A binder for this site on bacterial peptidoglycan-associated protein has to cover aromatic and aliphatic side chains while accommodating the charged groups beside them. A helical stretch of the target sets a tyrosine, an alanine and a leucine between a glutamate and an arginine, and a neighboring loop presents aspartate, arginine, serine and phenylalanine in a row.

Target sequence: MKMTEPVKSEPVMTSKVEKENKAGSSPMAEGSAEKMVKAEPVKSEPVMAKDELTALVEKEGKLYTIYFEFDRSFIRDDMKSFLEKNAAWLKKNSAVKVKIEGHCDERGSNEYNIALGDRRAQSANKYLVNLGVDASRVSTVSYGEEKSACSAHGEDCWSKNRRAEFVVAR

Starting minibinder: GESEEEEAELEAEIAETLAILEGLMDDLDNADQNGDEEALAEAKRKHRYYLAKLNRLVARRKEIRARQ

Computed backbone of the complex, before any changes:
């Protein structure tokens, strides 16, 4: 769920993460149980022919999207690693600017959702700047509920709309 | 005109209500991140009240505009 991480030293181990619960390094019960999935937790990704995020930017013009809880604009703990990867990519690609687009699901009025989307984009902006991305390279805009990624009614769709997208620009 | 003045007063009330809601969005985020359950419950109650108010004001504005 939500464990806020202080920004101290960055490489959190990330592991990665789902929402769970704390410290998932505990279950060592042995005995031919199924293996836990943390088979490759460290980021010792082998040298890859191409960086996954670079490929995403080349294909879609966007960095990783992050998602929010209903009526909230703080950064979820499980989204922080995606922001860290976005920030690292931006620092490696120093000529690139990014526009953070904030979005909401359909619940609420348009006016409310424009304000909430703006706060989501600003939260992501502040997080990138705290990770060392130059503030002049980051801009924000809110589309509220007006550019939905999914139009069905229900949480499966609404969760996909509560998001900030990171559009690469010059 | 009366309709124009009524819409202007409504827009002002919408803006005021939205400003209150923006402060409550901060309260929700802060209470949630701090684990302060009492503050969270209070912020949720206020947020729900003002969101309902905003929705009624916006619905009334839509009604006024439809008469034009």
């Amino acid at each position: 769920m939500k464990m806020t991480e202080p920004v101290k030293s960055e490489p959190v181990m990330t592991s990665k993460v789902e929402k769970e619960n704390k410290a998932g390094s505990s279950p060592m019960a042995e005995g031919s149980a199924e293996k836990m999935v943390k088979a490759e937790p460290v980021k010792s990704e082998p040298v890859m022919a191409k960086d996954e995020l670079t490929a995403l930017v080349e294909k879609e013009g966007k960095l990783y999207t992050i998602y929010f809880e209903f009526d909230r604009s703080f950064i979820r703990d499980d989204m922080k690693s995606f922001l860290e990867k976005n920030a690292a990519w931006l620092k490696k690609n120093s000529a690139v600017k990014v526009k953070i687009e904030g979005h909401c699901d359909e619940r609420g009025s348009n006016e409310y959702n424009i304000a909430l989307g703006d706060r989501r984009a600003q939260s992501a902006n502040k997080y990138l700047v705290n990770l060392g991305v130059d503030a002049s390279r980051v801009s924000t805009v809110s589309y509220g509920e007006e550019k939905s990624a999914c139009s069905a009614h229900g949480e499966d769709c609404w969760s996909k709309n509560r998001r900030a997208e990171f559009v690469v620009a010059r | 005109g009366e309709s124009e003045e009524e819409e202007a007063e409504l827009e002002a009330e919408i803006a005021e209500t939205l400003a209150i809601l923006e402060g409550l969005m901060d309260d929700l985020d802060n209470a949630d991140q701090n684990g302060d359950e009492e503050a969270l419950a209070e912020a949720k109650r206020k947020h729900r009240y003002y969101l309902a108010k905003l929705n009624r004001l916006v619905a009334r504005r839509k009604e006024i505009r439809a008469r034009q």

All structures and binding effects described here were predicted by a model, and experiments might show otherwise.

The binder had 68 residues, so every higher residue number belongs to the target. Its first helix reached from the target's helical patch (E111, Y112, A115, L116, R119) to the loop (D71 to F74), and its second helix lay mainly against E111 and Y112. Each mutant was compared with the parent sequence, meaning the best design up to that point.

The first mutant, M25F/Q33F, put two aromatic rings on helix 1. Binder M25 had nestled against target Y112, A115, L116 and R119, while Q33 rested on F74. The modelled interaction got weaker. F25 kept the methionine's partners, but F33 found no lasting contact, and binder D29 lost its hydrogen bonds to S73. Either ring may have disturbed the fit against the loop.

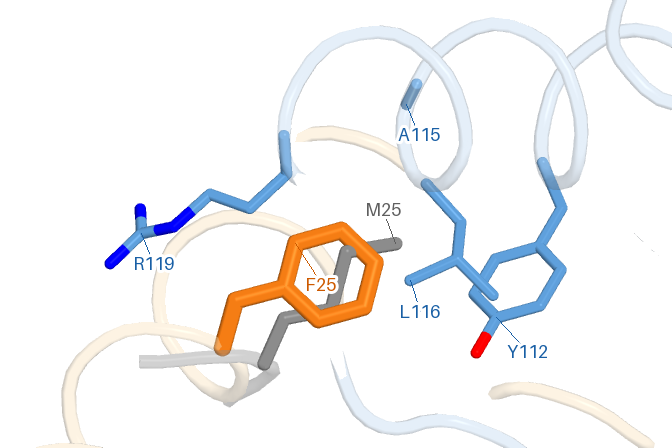
M25F is shown with the old side chain in gray, the new one in orange, and target Y112, A115, L116 and R119 in blue. Each close-up shows one of several predicted models, with close polar atoms joined by dashes; the text goes by what most predictions agree on, which may be fewer bonds.

M25Q/D26Q replaced the same methionine together with D26, which formed a salt bridge with target R119. Predicted affinity decreased sharply, and the binder could not be placed reliably. A polar amide probably suited the largely nonpolar patch poorly, although the two mutations were not separated.

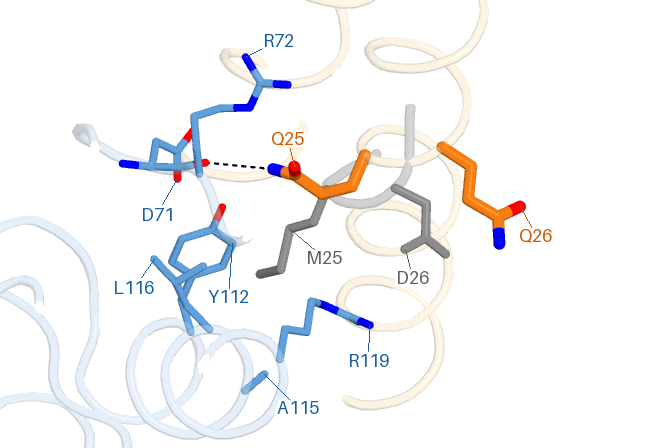
M25Q/D26Q is shown with target D71, R72, Y112, A115, L116 and R119.

In E9I/V58T, one mutation fell on a glutamate with no lasting target contact and the other on a helix 2 valine that leaned on E111. This mutant outperformed the starting design in silico and became the parent sequence. I9 stayed off the target, and T58 only grazed S109 and E111. A hydroxyl may suit that polar edge, but the contacts did not explain the gain.

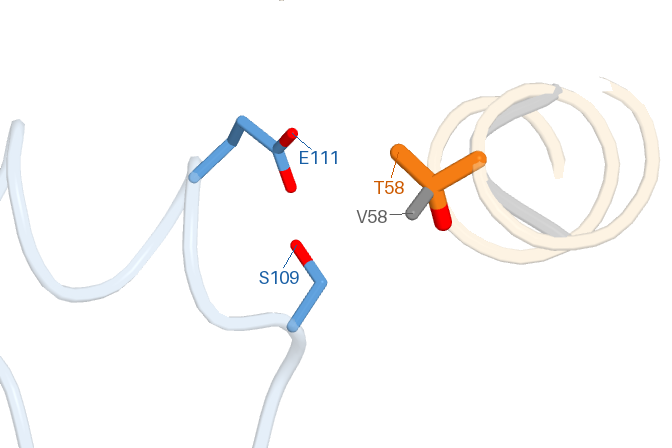
V58T is shown near target S109 and E111, with the old binder laid onto the new pose.

D29S/L51Y altered both helices. Binder D29 had hydrogen-bonded to the S73 side chain and the backbone of S73 and F74, and L51 lay against Y112. The mutant scored far below the parent sequence. Y51 still met Y112, but S29 let go of the loop, and the binder shifted, losing the contacts of L28 with R72, Q33 with F74 and H47 with D71. Serine was plausibly too short to hold the loop, though the bulkier tyrosine could also have contributed.

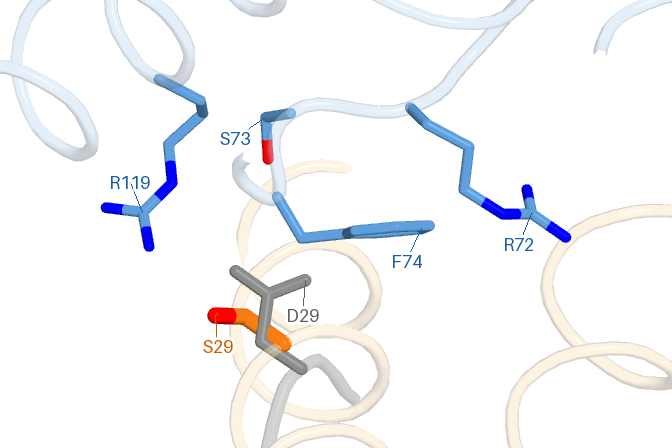
D29S is shown with target R72, S73, F74 and R119.

Next came L28K/R48Y. On helix 1, L28 had rested against target R72, whereas R48 on helix 2 had no consistent partner on the target. The modelled interaction became much weaker, with no trustworthy bound arrangement. Repulsion between the new lysine and R72 was a reasonable suspect, but an effect of Y48 could not be excluded.

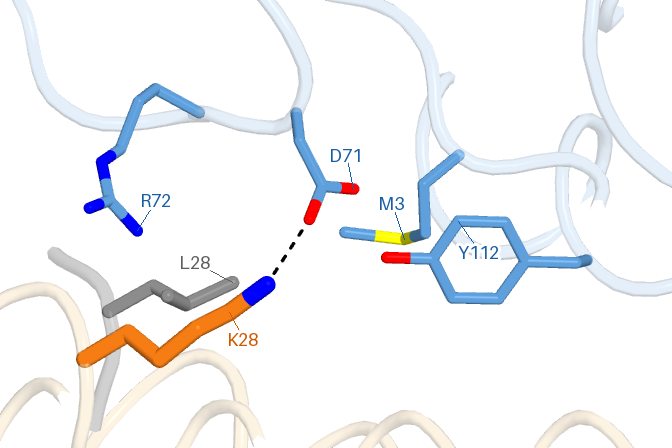
L28K is shown with target residues including D71, R72 and Y112.

L51M changed only the helix 2 leucine that contacted target Y112. Predicted affinity increased, and the mutation was carried forward. M51 lay against the same ring, while binder H47 lost its contact with D71. Methionine is unbranched and flexible, with a polarizable sulfur, so it may have fitted the aromatic surface more comfortably.

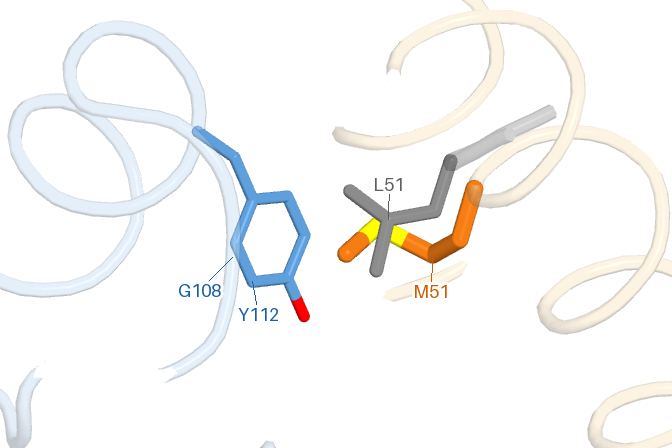
L51M is shown beside target G108 and Y112.

D29S, now alone, removed the carboxylate that hydrogen-bonded to target S73 and sat against F74. The mutant underperformed the parent sequence by a wide margin in silico. S29 merely brushed F74, and binder Q33 lost that ring, although E22 gained a backbone hydrogen bond with R119. This mutation was thus sufficient for a large loss, probably because a short hydroxyl could not reproduce the carboxylate's bonds to the loop.

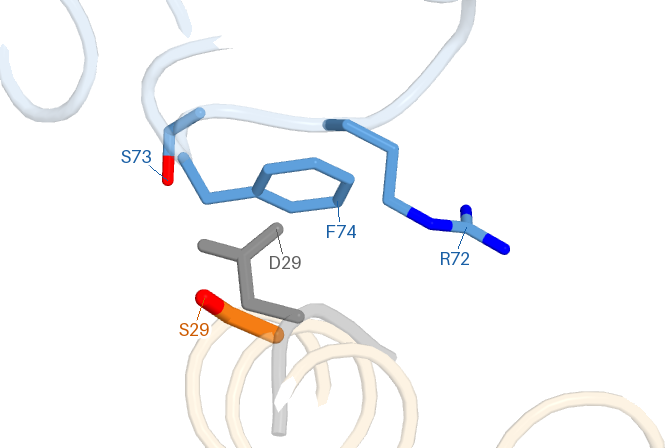
D29S is shown against target R72, S73 and F74.

E22V/D26A took two acids off helix 1: E22 had touched target A115, and D26 had paired with R119. The modelled interaction got stronger, and both mutations joined the parent sequence. V22 and A26 made only glancing contacts, but binder D29 now formed a salt bridge with R119. Removing the competing acids may have freed that arginine to join the aspartate already holding the loop.

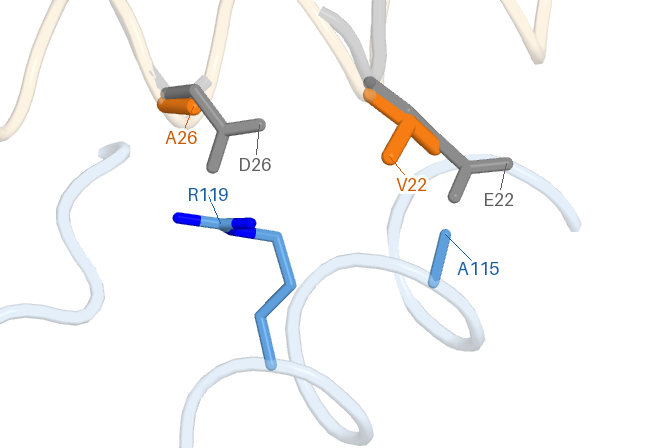
E22V/D26A is shown with target A115 and R119.

V22F enlarged a side chain that had only skimmed A115 and R119. Predicted affinity fell steeply, and no dependable placement of the binder emerged. Since both glutamate and valine had been accommodated here, the rigid ring was probably too bulky. A light contact need not mean there is room to spare.

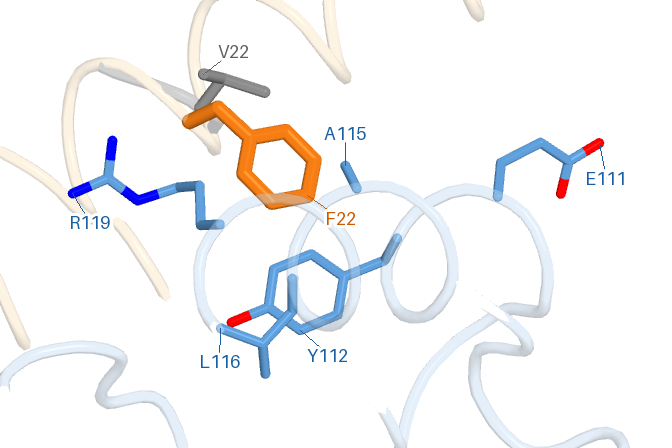
V22F is laid onto the earlier design's pose, beside target E111, Y112, A115, L116 and R119.

A26M/R61Y replaced an alanine in slight contact with target R119 and a helix 2 arginine that formed a salt bridge with E111. It scored below the parent sequence. M26 did settle against R119, but Y61 had no stable partner and the binder moved. Losing the ion pair may have cost more than the added packing returned.

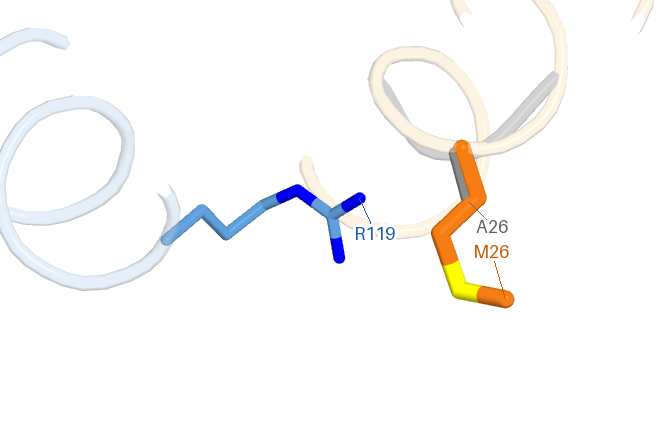
A26M is shown next to target R119.

D32W exchanged a helix 1 aspartate that paired with target R72 and touched F74. The modelled interaction weakened greatly. Tryptophan lay against both residues, but the salt bridge was gone, as was the packing of L28 on R72 and of D29 on S73. A large ring apparently could not substitute for the charge, and it may have crowded its neighbors.

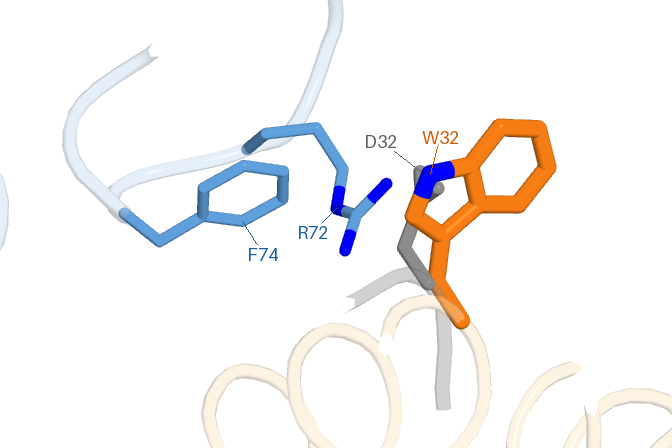
D32W is shown with target R72 and F74.

L28E placed an acid where leucine had lain against target R72. This mutant scored far below the parent sequence. E28 formed a salt bridge with R72, but it also came close to the negative charge of D71. That repulsion, along with the loss of nonpolar contact, likely outweighed the new pairing.

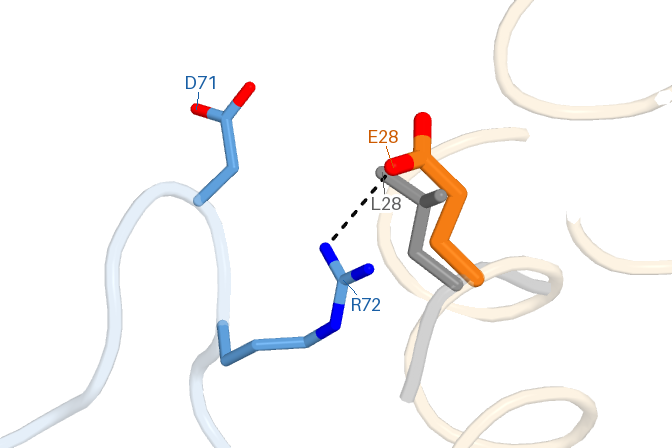
L28E is shown beside target D71 and R72.

Both mutations of M51I/R61N lay on helix 2, where M51 contacted Y112 and R61 paired with E111. Predicted affinity decreased. I51 remained on the tyrosine, N61 made no persistent contact, and the binder changed position. The result resembled that of the earlier R61 mutant, suggesting that the salt bridge helped set the orientation, though each carried a second mutation.

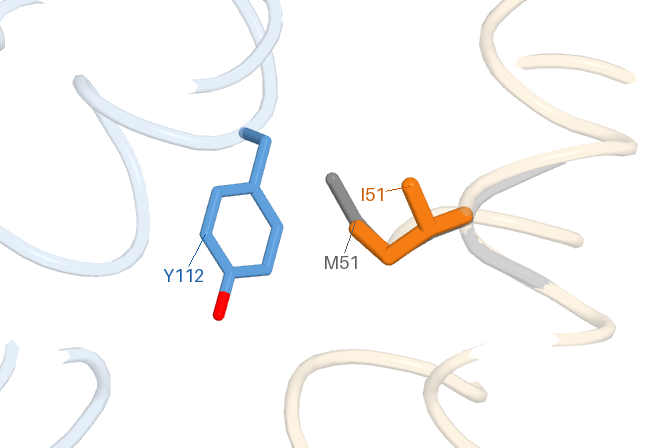
M51I is shown at target Y112, with the old binder laid onto the new pose.

L28F/H47S changed the leucine beside target R72 and a helix 2 histidine that both pressed against Y112 and hydrogen-bonded to it. In silico, the mutant underperformed badly. F28 still reached R72, but S47 hardly met D71 or Y112. Binder D29 also lost its bond to the S73 backbone, and Q33 left F74. Either the smaller residue at the tyrosine or the larger one at the loop could have been responsible.

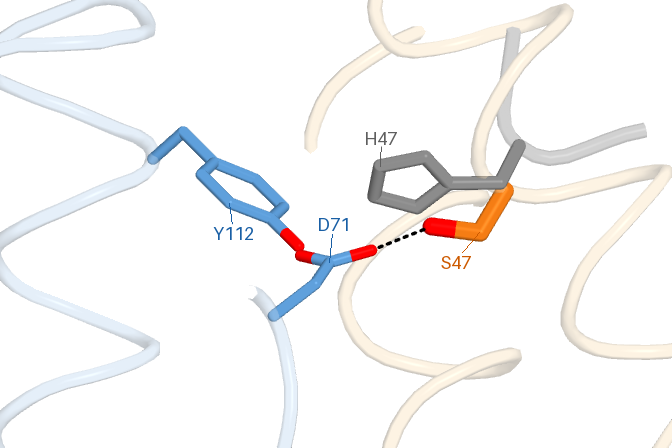
H47S is shown with target D71 and Y112.

D29N/L40E altered the aspartate that engaged target S73, F74 and R119, plus a helix 2 leucine at the fringe of R72. Predicted affinity dropped a long way, and the binder's position became uncertain. Asparagine is about the size of aspartate but cannot form a salt bridge, so the lost charge may have mattered, with the contribution of E40 unresolved.

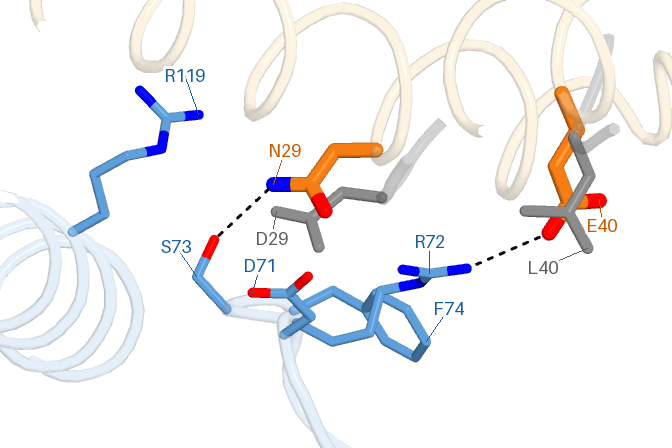
D29N/L40E is shown with target D71, R72, S73, F74 and R119.

L28A trimmed the leucine lying on target R72 down to a methyl group. The modelled interaction got far weaker. A28 scarcely reached the arginine, though binder D32 gained some packing there. With no charge introduced, this pointed to leucine's nonpolar size and shape, a reading consistent with the lysine, glutamate and phenylalanine mutants.

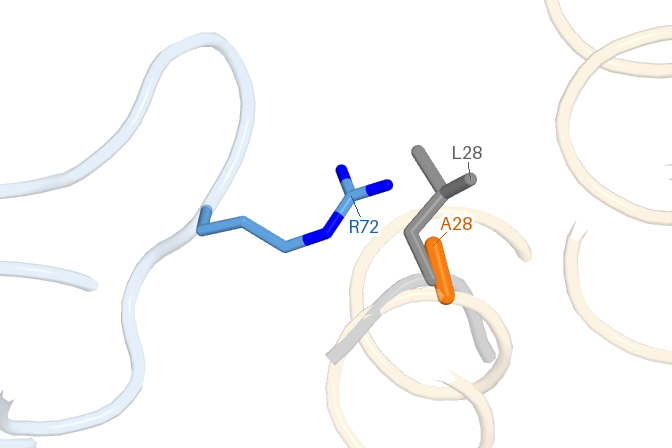
L28A is shown near target R72, with the old binder laid onto the new pose.

M25F was then made alone, at the methionine contacting target Y112, A115, L116 and R119. It scored far below the parent sequence. Phenylalanine touched the same residues, so the contacts offered no explanation. Perhaps a flexible chain followed this surface better than a flat ring could.

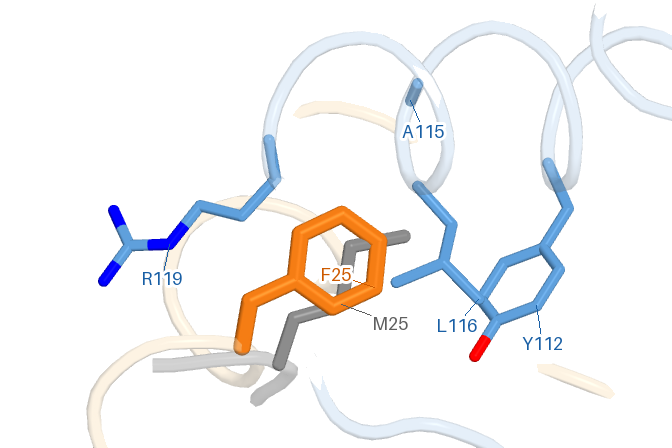
M25F is shown among target Y112, A115, L116 and R119.

Q33E turned the amide resting on target F74 into a carboxylate. Predicted affinity decreased. E33 stayed on the ring, and binder D32 gained packing against R72, so no lost contact accounted for the result. A charged group may have been more costly to shield from water beside the phenylalanine.

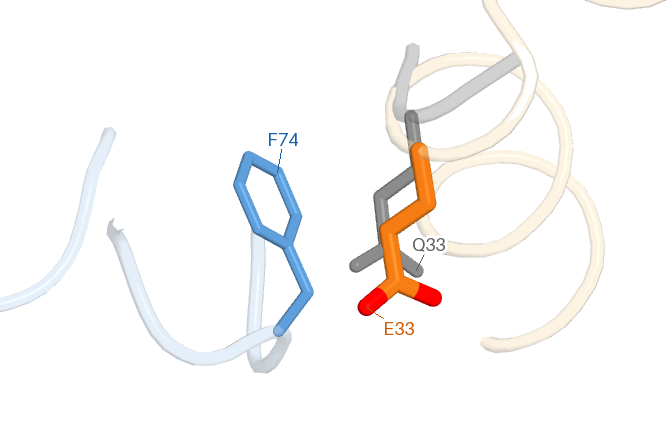
Q33E is shown beside target F74.

L54M replaced a helix 2 leucine that by then only grazed target S109 and Y112. The mutant outperformed the parent sequence in silico and was kept. M54 retained just a faint contact with S109, which left the reason for the gain unclear.

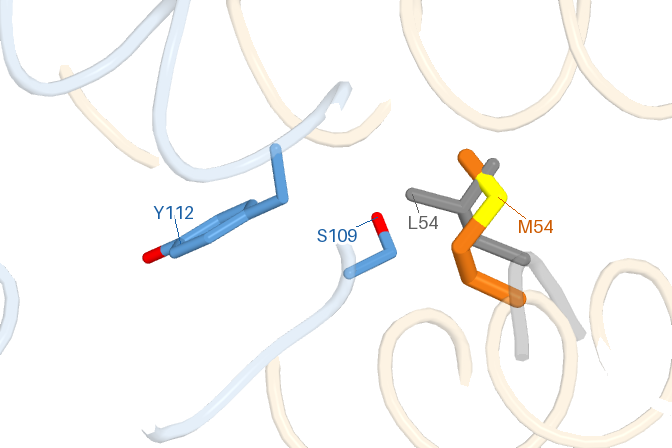
L54M is shown with target S109 and Y112.

The best design overall carried E9I/E22V/D26A/L51M/L54M/V58T. It scored far above the starting design, and its interface was predicted with confidence.

Final sequence: GESEEEEAILEAEIAETLAILVGLMADLDNADQNGDEEALAEAKRKHRYYMAKMNRLTARRKEIRARQ

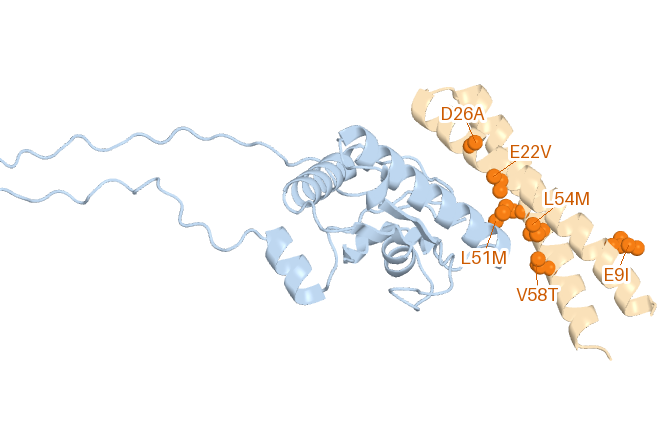
The final complex is shown with the target in pale blue, the binder in pale orange, and side chains that differ from the start as orange spheres.

At the target's loop, the predictions favored an aspartate at binder position 29, hydrogen-bonded to S73 and paired with R119. Around it they preferred leucine at 28 against R72, aspartate at 32 to pair with that arginine, and neutral glutamine at 33 on F74. At the helical patch they favored flexible, nonpolar methionines at 25 and 51, with binder L21 and H47 also surrounding Y112. The hydrogen bond from H47 and the salt bridge from R61 to E111 appeared worth keeping, although neither was tested alone.

The predictions disfavored aromatic rings at binder positions 22, 25 and 32, a shorter or uncharged residue at 29, a small or charged one at 28, and an acid at 33. Apart from L51M, the predicted gains came from residues that ended up touching the target lightly or not at all, including the small nonpolar pair at 22 and 26, while the central contacts stayed intact.